# Side-chain swaps in a minibinder for the molybdopterin synthase sulfur carrier subunit

The starting design was a 90-residue minibinder that laid two helices and their connecting loop against its target, a bacterial molybdopterin synthase sulfur carrier subunit.

Target sequence: MPVVYIPALMRDLTGGAERVEVEGATLRQVVNNLDARFPGAKARLCQEDRIRPGVAVAVDGEITRMGMLQAVRPDSEVHFVPAVSGGC

Starting binder sequence: SRLIWRLFDPILAIFKRLALFVSEDDPEWEDYERVYLKVIDYLDYLERKYANSGDSRAIRRDFRRFKRDIMREIRRLRRIIGAMLLRKAQ

Computed backbone of the complex, before any changes:
């Protein structure tokens, strides 16, 4: 099961948990399933079903350029981190 | 399941490379997304179909059939993105 590392911006929603296991084969599925378990999580990470401009996503140590389509393996690690302005 | 992901890795790599040139803001992203989701959906289908099976011959057979069909769509997608890039260069 993929492991999601919870950023500080949404730790209130997970009760302080820093890691959660969430099913999904795409980042969209992972985010949707995360939101189903912790209501409000998708709103913190996304706008209009897209990752927010201020959020970067690393999957298995690599910043993704594929947005919500990014493939997520069963053993993947997903990190949501603040994006540096101008890093686009 | 390691076999299934390994078989799909070269196809997934094609999409990763195409994402260097097309983005969610381009109209051509709709074609990119449609073909990519077919790949993900079929990968998911094979993972479920062979969840309790190590039948590598059946997995490879199903994958080869899919690859034949999906590569035609990927070639069309490359032409769409190529035409986009030519328009932007003008």
């Amino acid at each position: 099961m993929p492991v999601v590392y919870i950023p500080a911006l949404m730790r209130d929603l997970t009760g302080g948990a820093e890691r959660v296991e969430v099913e999904g084969a795409t980042l969209r599925q992972v985010v949707n399933n995360l939101d189903a378990r912790f209501p409000g999580a998708k709103a913190r990470l996304c706008q209009e079903d897209r990752i927010r401009p201020g959020v970067a996503v690393a999957v298995d140590g690599e910043i993704t350029r594929m947005g919500m389509l990014q493939a997520v393996r069963p053993d993947s690690e997903v990190h949501f981190v603040p994006a540096v302005s101008g890093g686009c | 399941s390691r076999l299934i992901w390994r078989l799909f890795d070269p196809i997934l790599a094609i999409f990763k490379r195409l994402a260097l040139f097309v983005s969610e803001d381009d109209p051509e992203w709709e074609d990119y997304e449609r073909v990519y989701l077919k790949v993900i959906d079929y990968l998911d289908y094979l993972e479920r179909k062979y969840a309790n099976s190590g039948d590598s011959r059946a997995i490879r057979r199903d994958f080869r059939r899919f690859k034949r069909d999906i590569m035609r769509e990927i070639r069309r997608l490359r032409r769409i993105i190529g035409a986009m890039l030519l328009r932007k260069a003008q």

The site consisted mostly of target loops. From the binder's first helix, Trp5 rested on the target stretch from Ala71 to Pro74, while Asp9 and Lys16 formed salt bridges with target Arg73 and Glu62. The binder's loop met target Arg50, and its second helix gathered several side chains around target Met66 and Leu69.

All structures and outcomes here were computed, and no binding was measured. Each candidate carried one swap and was compared with the incumbent, the best design up to that point.

## 1. E24G

Glu24, in the binder's loop, lay against target Arg50. In terms of predicted binding, E24G was a step backward from the incumbent. The candidate could not be placed reliably on the target. Glycine probably gave up the arginine contact and made the loop more flexible.

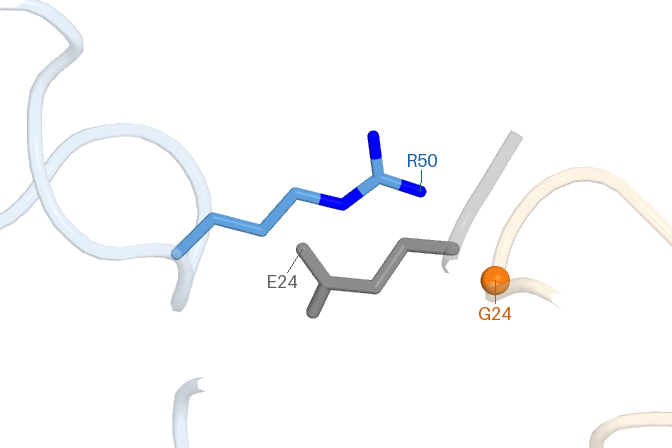
E24G is shown with the old side chain in gray, the new residue in orange and target Arg50 in blue. In every panel, a dashed line is a polar contact in that particular model; the text counts only contacts that most of the models share.

## 2. D44Q

Asp44, on the binder's second helix, had no consistent target partner. The computed binding outlook for D44Q was strongly positive, and this candidate became the incumbent. Gln44 rested on target Ala25 and hydrogen-bonded to target Gln29. Being one carbon longer, glutamine presumably bridged a gap that aspartate could not.

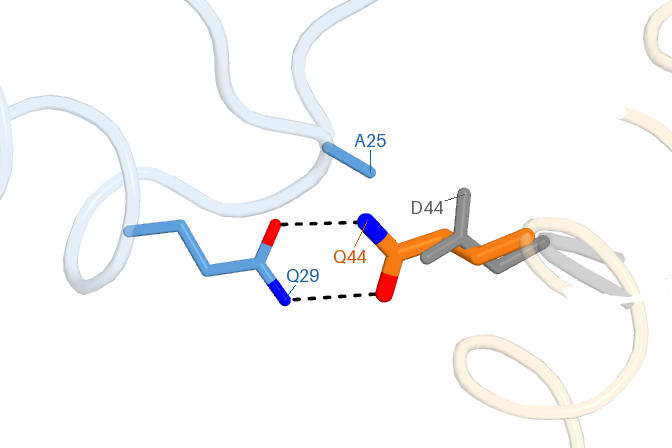
D44Q is shown with target Ala25 and Gln29.

## 3. E33P

In the incumbent, binder Glu33 formed a salt bridge with target Arg28 and leaned on target Leu69. With E33P, the modelled complex seemed far more loosely bound. No dependable arrangement emerged. Proline lacks both the charge and a backbone hydrogen bond donor, so it may have disturbed the second helix while removing the bridge.

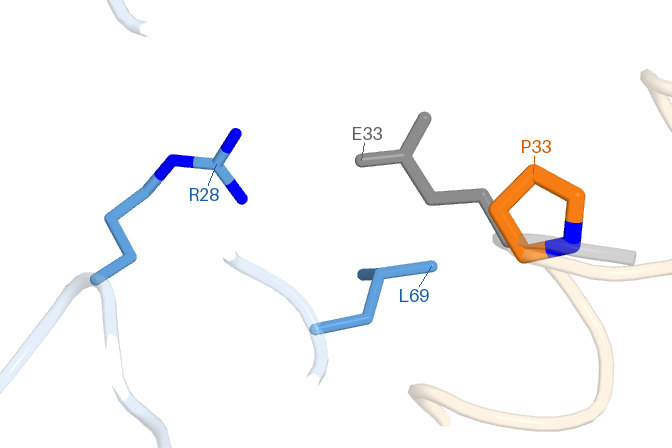
E33P is shown with target Arg28 and Leu69.

## 4. W5E

Binder Trp5 covered target Ala71, Val72, Arg73 and Pro74. With W5E in place, the binder was predicted to underperform the incumbent by a wide margin. Its position on the target became uncertain. A small charged group was probably a poor substitute for the broad indole ring.

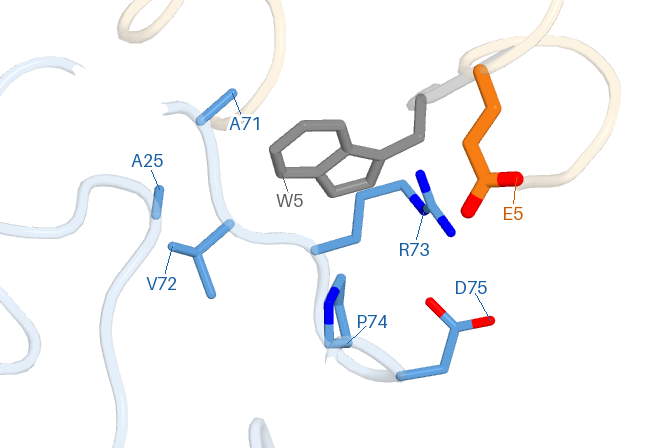
W5E is shown with target Ala25 and Ala71 through Asp75.

## 5. W5M

W5M put a flexible, nonpolar side chain where binder Trp5 met the same target loop. In the prediction, this swap yielded a much looser binder. No reliable placement was found, which suggested that hydrophobicity alone was insufficient here.

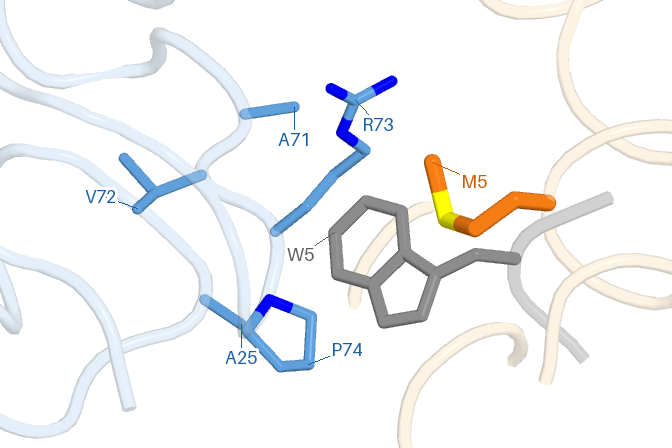
W5M is shown with target Ala25 and Ala71 through Pro74.

## 6. Y36F

Tyr36, on the binder's second helix, sat against target Met66 and Leu69 and hydrogen-bonded to the backbone of target Leu69 and Ala71. The computed verdict on Y36F was improved binding, and it joined D44Q in the incumbent.

Phe36 kept the packing on Met66 and Leu69 without the hydrogen bonds. A hydroxyl must shed water to enter an interface, and its bonds here may not have repaid that cost.

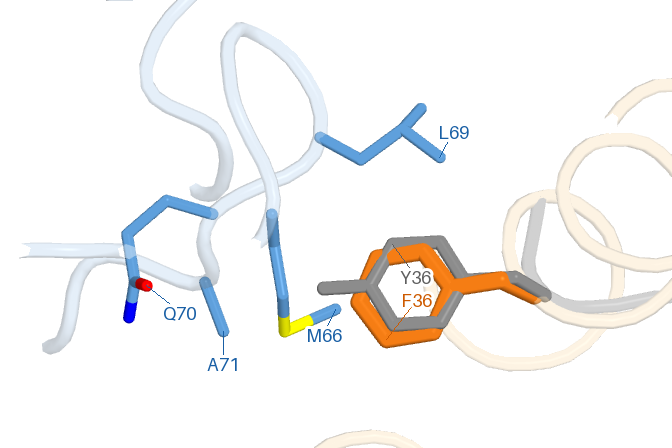
Y36F is shown with target Met66, Leu69, Gln70 and Ala71.

## 7. D25Y

Asp25, in the binder's loop, made a salt bridge with target Arg50. For predicted binding, D25Y was a step back from the incumbent. Tyr25 only grazed the arginine, so the neutral ring apparently offered little in exchange for the lost charge pair.

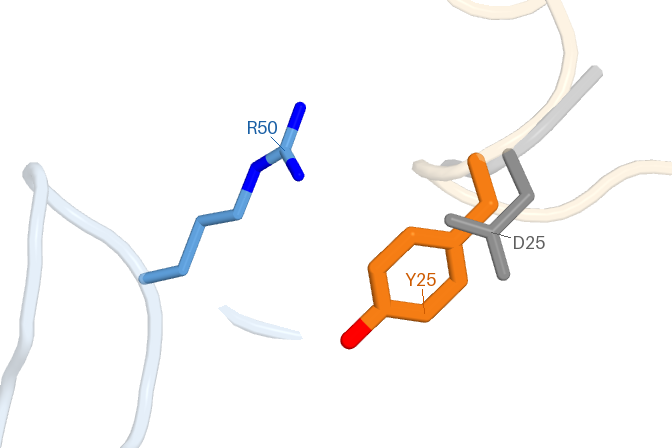
D25Y is shown with target Arg50.

## 8. L37F

Leu37, on the binder's second helix, nestled against target Leu69. The modelled binding outlook for L37F was strongly negative. Phe37 still touched Leu69, so the contacts did not explain the loss. The larger, more rigid ring may have fitted poorly among its neighbours.

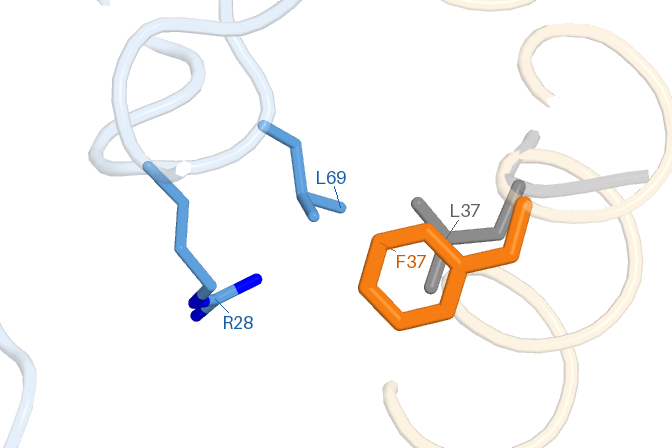
L37F is shown with target Arg28 and Leu69.

## 9. V35I

Val35, also on the binder's second helix, made no lasting contact with the target. With V35I, the predicted complex seemed about as tightly bound, and the swap was not kept. Ile35 likewise found no partner, so its extra carbon probably lay outside the interface.

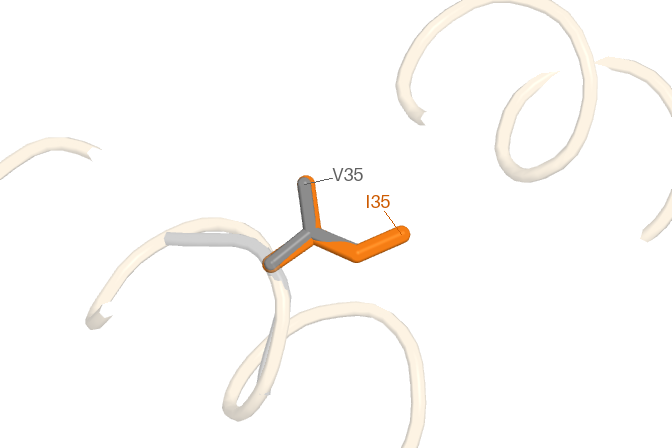
V35I is shown with no target residue near enough to draw.

## 10. L37D

L37D introduced a charge where binder Leu37 met target Leu69. With it in place, the binder was expected to underperform the incumbent. Asp37 scarcely reached Leu69, suggesting a loss of nonpolar packing. The contacts left unexplained why aspartate cost less than phenylalanine had.

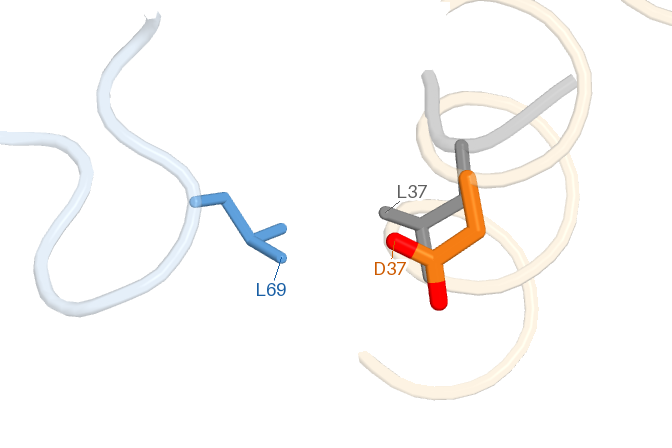
L37D is shown with target Leu69.

## 11. F36L

Binder Phe36 spanned target Met66 and Leu69. Applied to the incumbent, F36L yielded a looser binder in the prediction. Leu36 reached only Leu69, and binder Tyr32 also lost Met66. Elsewhere, binder Trp5 gained contact with target Ala71, and binder Glu24 gained a backbone hydrogen bond with target Arg50. These gains apparently could not offset the thinner packing around Met66.

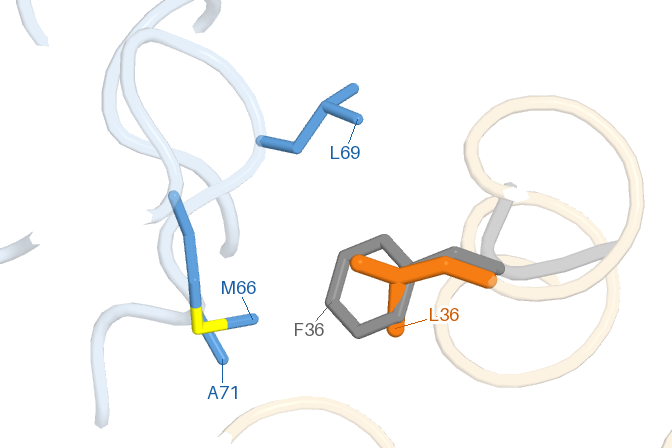
F36L is shown with target Met66, Leu69 and Ala71.

## 12. A19S

Ala19, on the binder's first helix, made a backbone hydrogen bond with target Arg65. The predicted verdict on A19S was essentially unchanged binding, and alanine stayed. Ser19 only brushed target Arg65 and Met66. The hydrogen bond was no longer seen, so it may have contributed little.

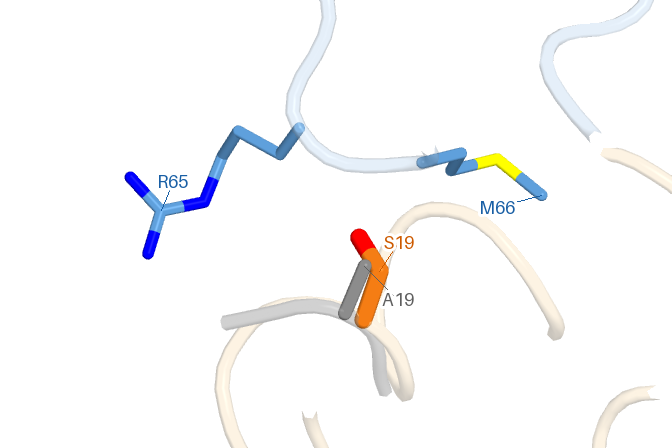
A19S is shown with target Arg65 and Met66.

## 13. W5F

In this incumbent, binder Trp5 lay across target Val72, Arg73 and Pro74. In terms of computed binding, W5F was a long step backward. The candidate had no well-defined position on the target. Phenylalanine is aromatic, but its single ring probably covered too little of the loop.

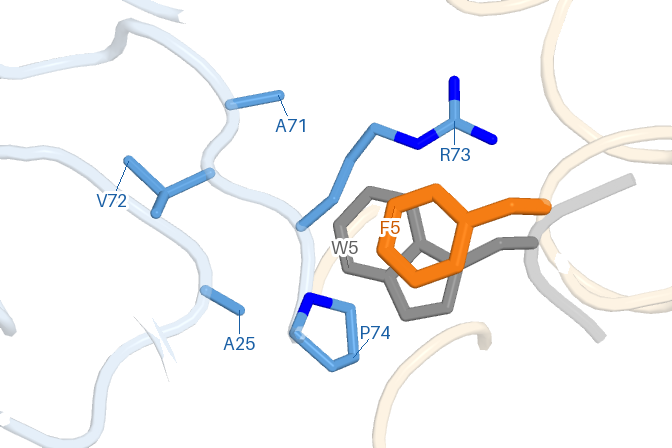
W5F is shown with target Ala25 and Ala71 through Pro74.

## 14. W5E

W5E recurred, now alongside binder Phe36, replacing the ring that met target Val72 through Pro74. So altered, the modelled binder appeared to fall far short of the incumbent. Its placement was again unreliable, implying that the gain at position 36 had not made tryptophan dispensable.

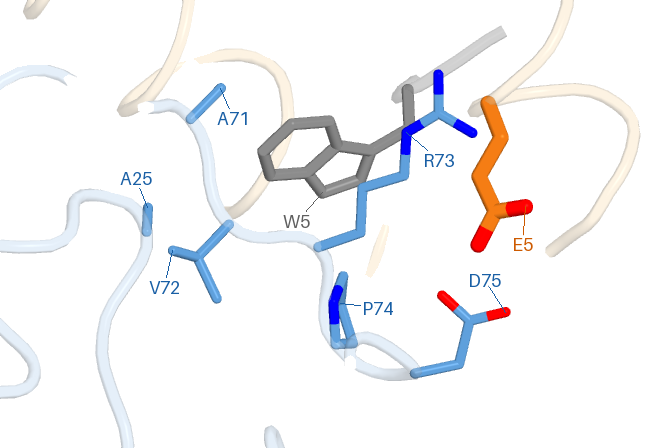
W5E is shown near target Ala25 and Ala71 through Asp75.

## 15. W5R

W5R put a long, positive side chain where binder Trp5 touched target Val72, Arg73 and Pro74. The swap was predicted to yield a far looser binder. No trustworthy complex resulted. Repulsion from Arg73 was possible, although loss of the indole better accounted for the pattern shared with the other replacements.

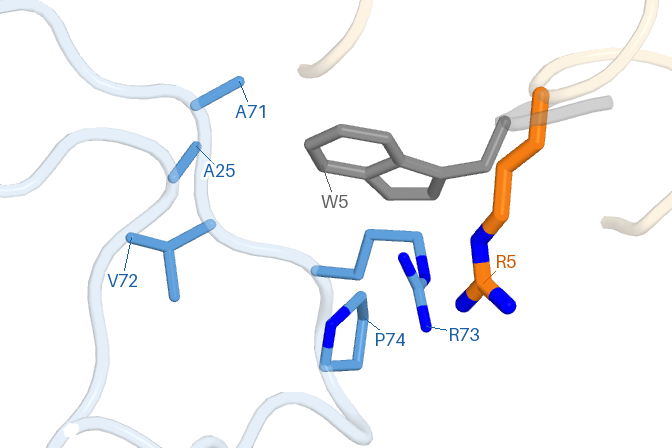
W5R is shown with target Ala25 and Ala71 through Pro74.

## 16. F36S

F36S placed a small polar residue where the binder's ring met target Met66 and Leu69. The modelled verdict was reduced binding. Ser36 hardly touched Leu69, and binder Tyr32 again lost Met66. Binder Trp5 and Leu12 picked up target Ala71, and binder Glu24 gained a backbone hydrogen bond with target Arg50. As with leucine, the changes suggested that the ring at position 36 also supported the packing of Tyr32.

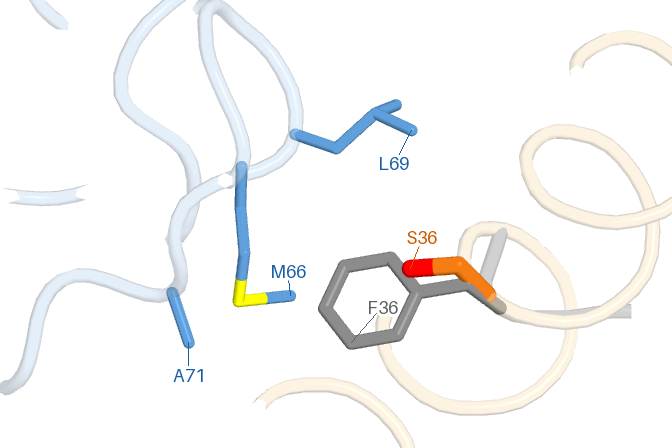
F36S is shown with target Met66, Leu69 and Ala71.

## 17. E47L

Glu47, on the binder's second helix, made only glancing contact with target Pro74. With E47L, the computed complex seemed much more loosely bound. The binder could not be positioned with any certainty, and so faint an original contact did not explain so large a loss.

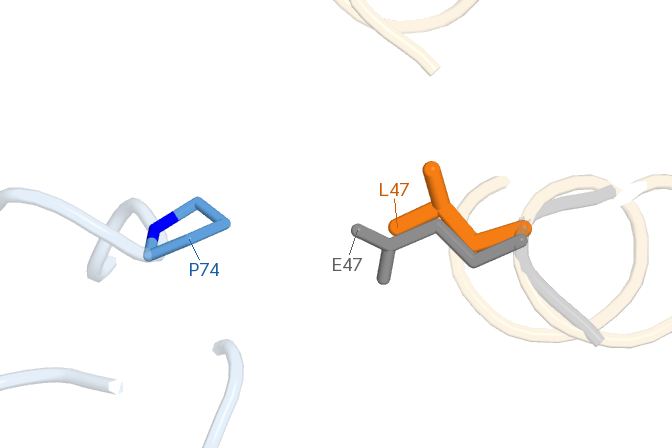
E47L is shown with target Pro74.

## 18. W5V

W5V substituted a short, branched side chain for the binder tryptophan lying on target Val72 through Pro74. With it in place, the binder was predicted to trail far behind the incumbent. No convincing arrangement emerged. Valine probably could not cover the loop, and it is also less suited to a helix.

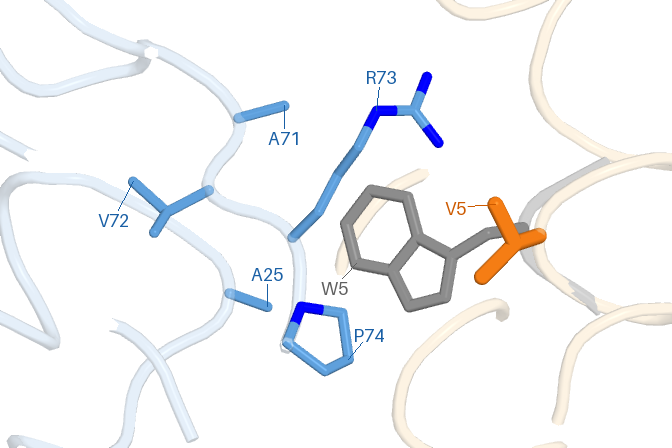
W5V is laid onto the earlier design's pose, with target Ala25 and Ala71 through Pro74.

## 19. D9N

Asp9, on the binder's first helix, formed a salt bridge with target Arg73. In terms of expected binding, D9N was a large step backward from the incumbent. Asn9 kept no stable target contact. Because asparagine is nearly the same size as aspartate, the missing charge was the likely cause.

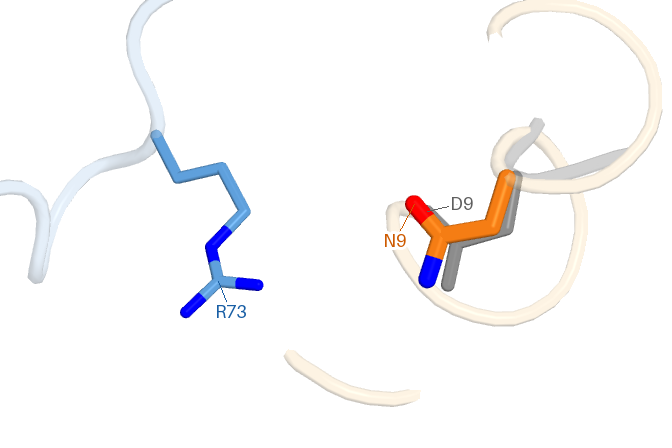
D9N is shown with target Arg73.

## The resulting design

The best design carried D44Q and Y36F. It was predicted to bind far better than the start, and its interface was modelled with confidence.

Final binder sequence: SRLIWRLFDPILAIFKRLALFVSEDDPEWEDYERVFLKVIDYLQYLERKYANSGDSRAIRRDFRRFKRDIMREIRRLRRIIGAMLLRKAQ

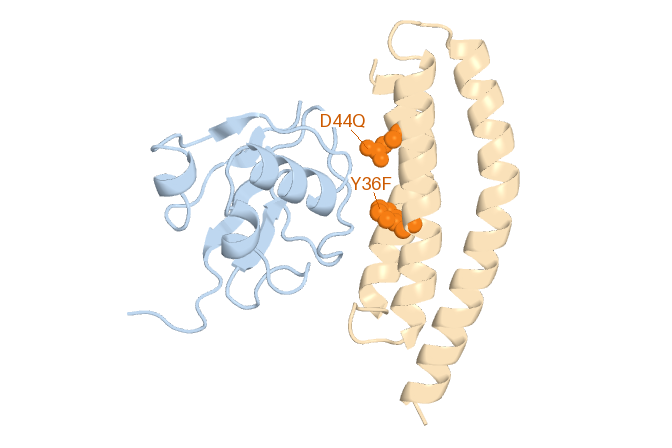
The final complex is shown with the target in pale blue, the binder in pale orange and the side chains changed by D44Q and Y36F as orange spheres.

## What this target wants from a binder

The predictions favored two packing centres. One was binder Trp5 on target Val72 through Pro74, where no tested replacement sufficed. The other surrounded target Met66 and Leu69 with binder Trp29, Tyr32, Phe36 and Leu37. Position 36 did best with an aromatic ring lacking a hydroxyl, and position 37 with a medium aliphatic side chain. Farther along that helix, glutamine at 44 provided the reach to target Ala25 and Gln29.

Around these centres, the predictions favored acidic binder residues facing the target's arginines: Asp9 for Arg73, Glu24 and Asp25 for Arg50, and Glu33 for Arg28. They disfavored removing those charges, including by glycine in the loop or proline in the helix. They also weighed against shrinking binder positions 5 or 36, placing a ring or an acid at 37, and exchanging Glu47 for leucine.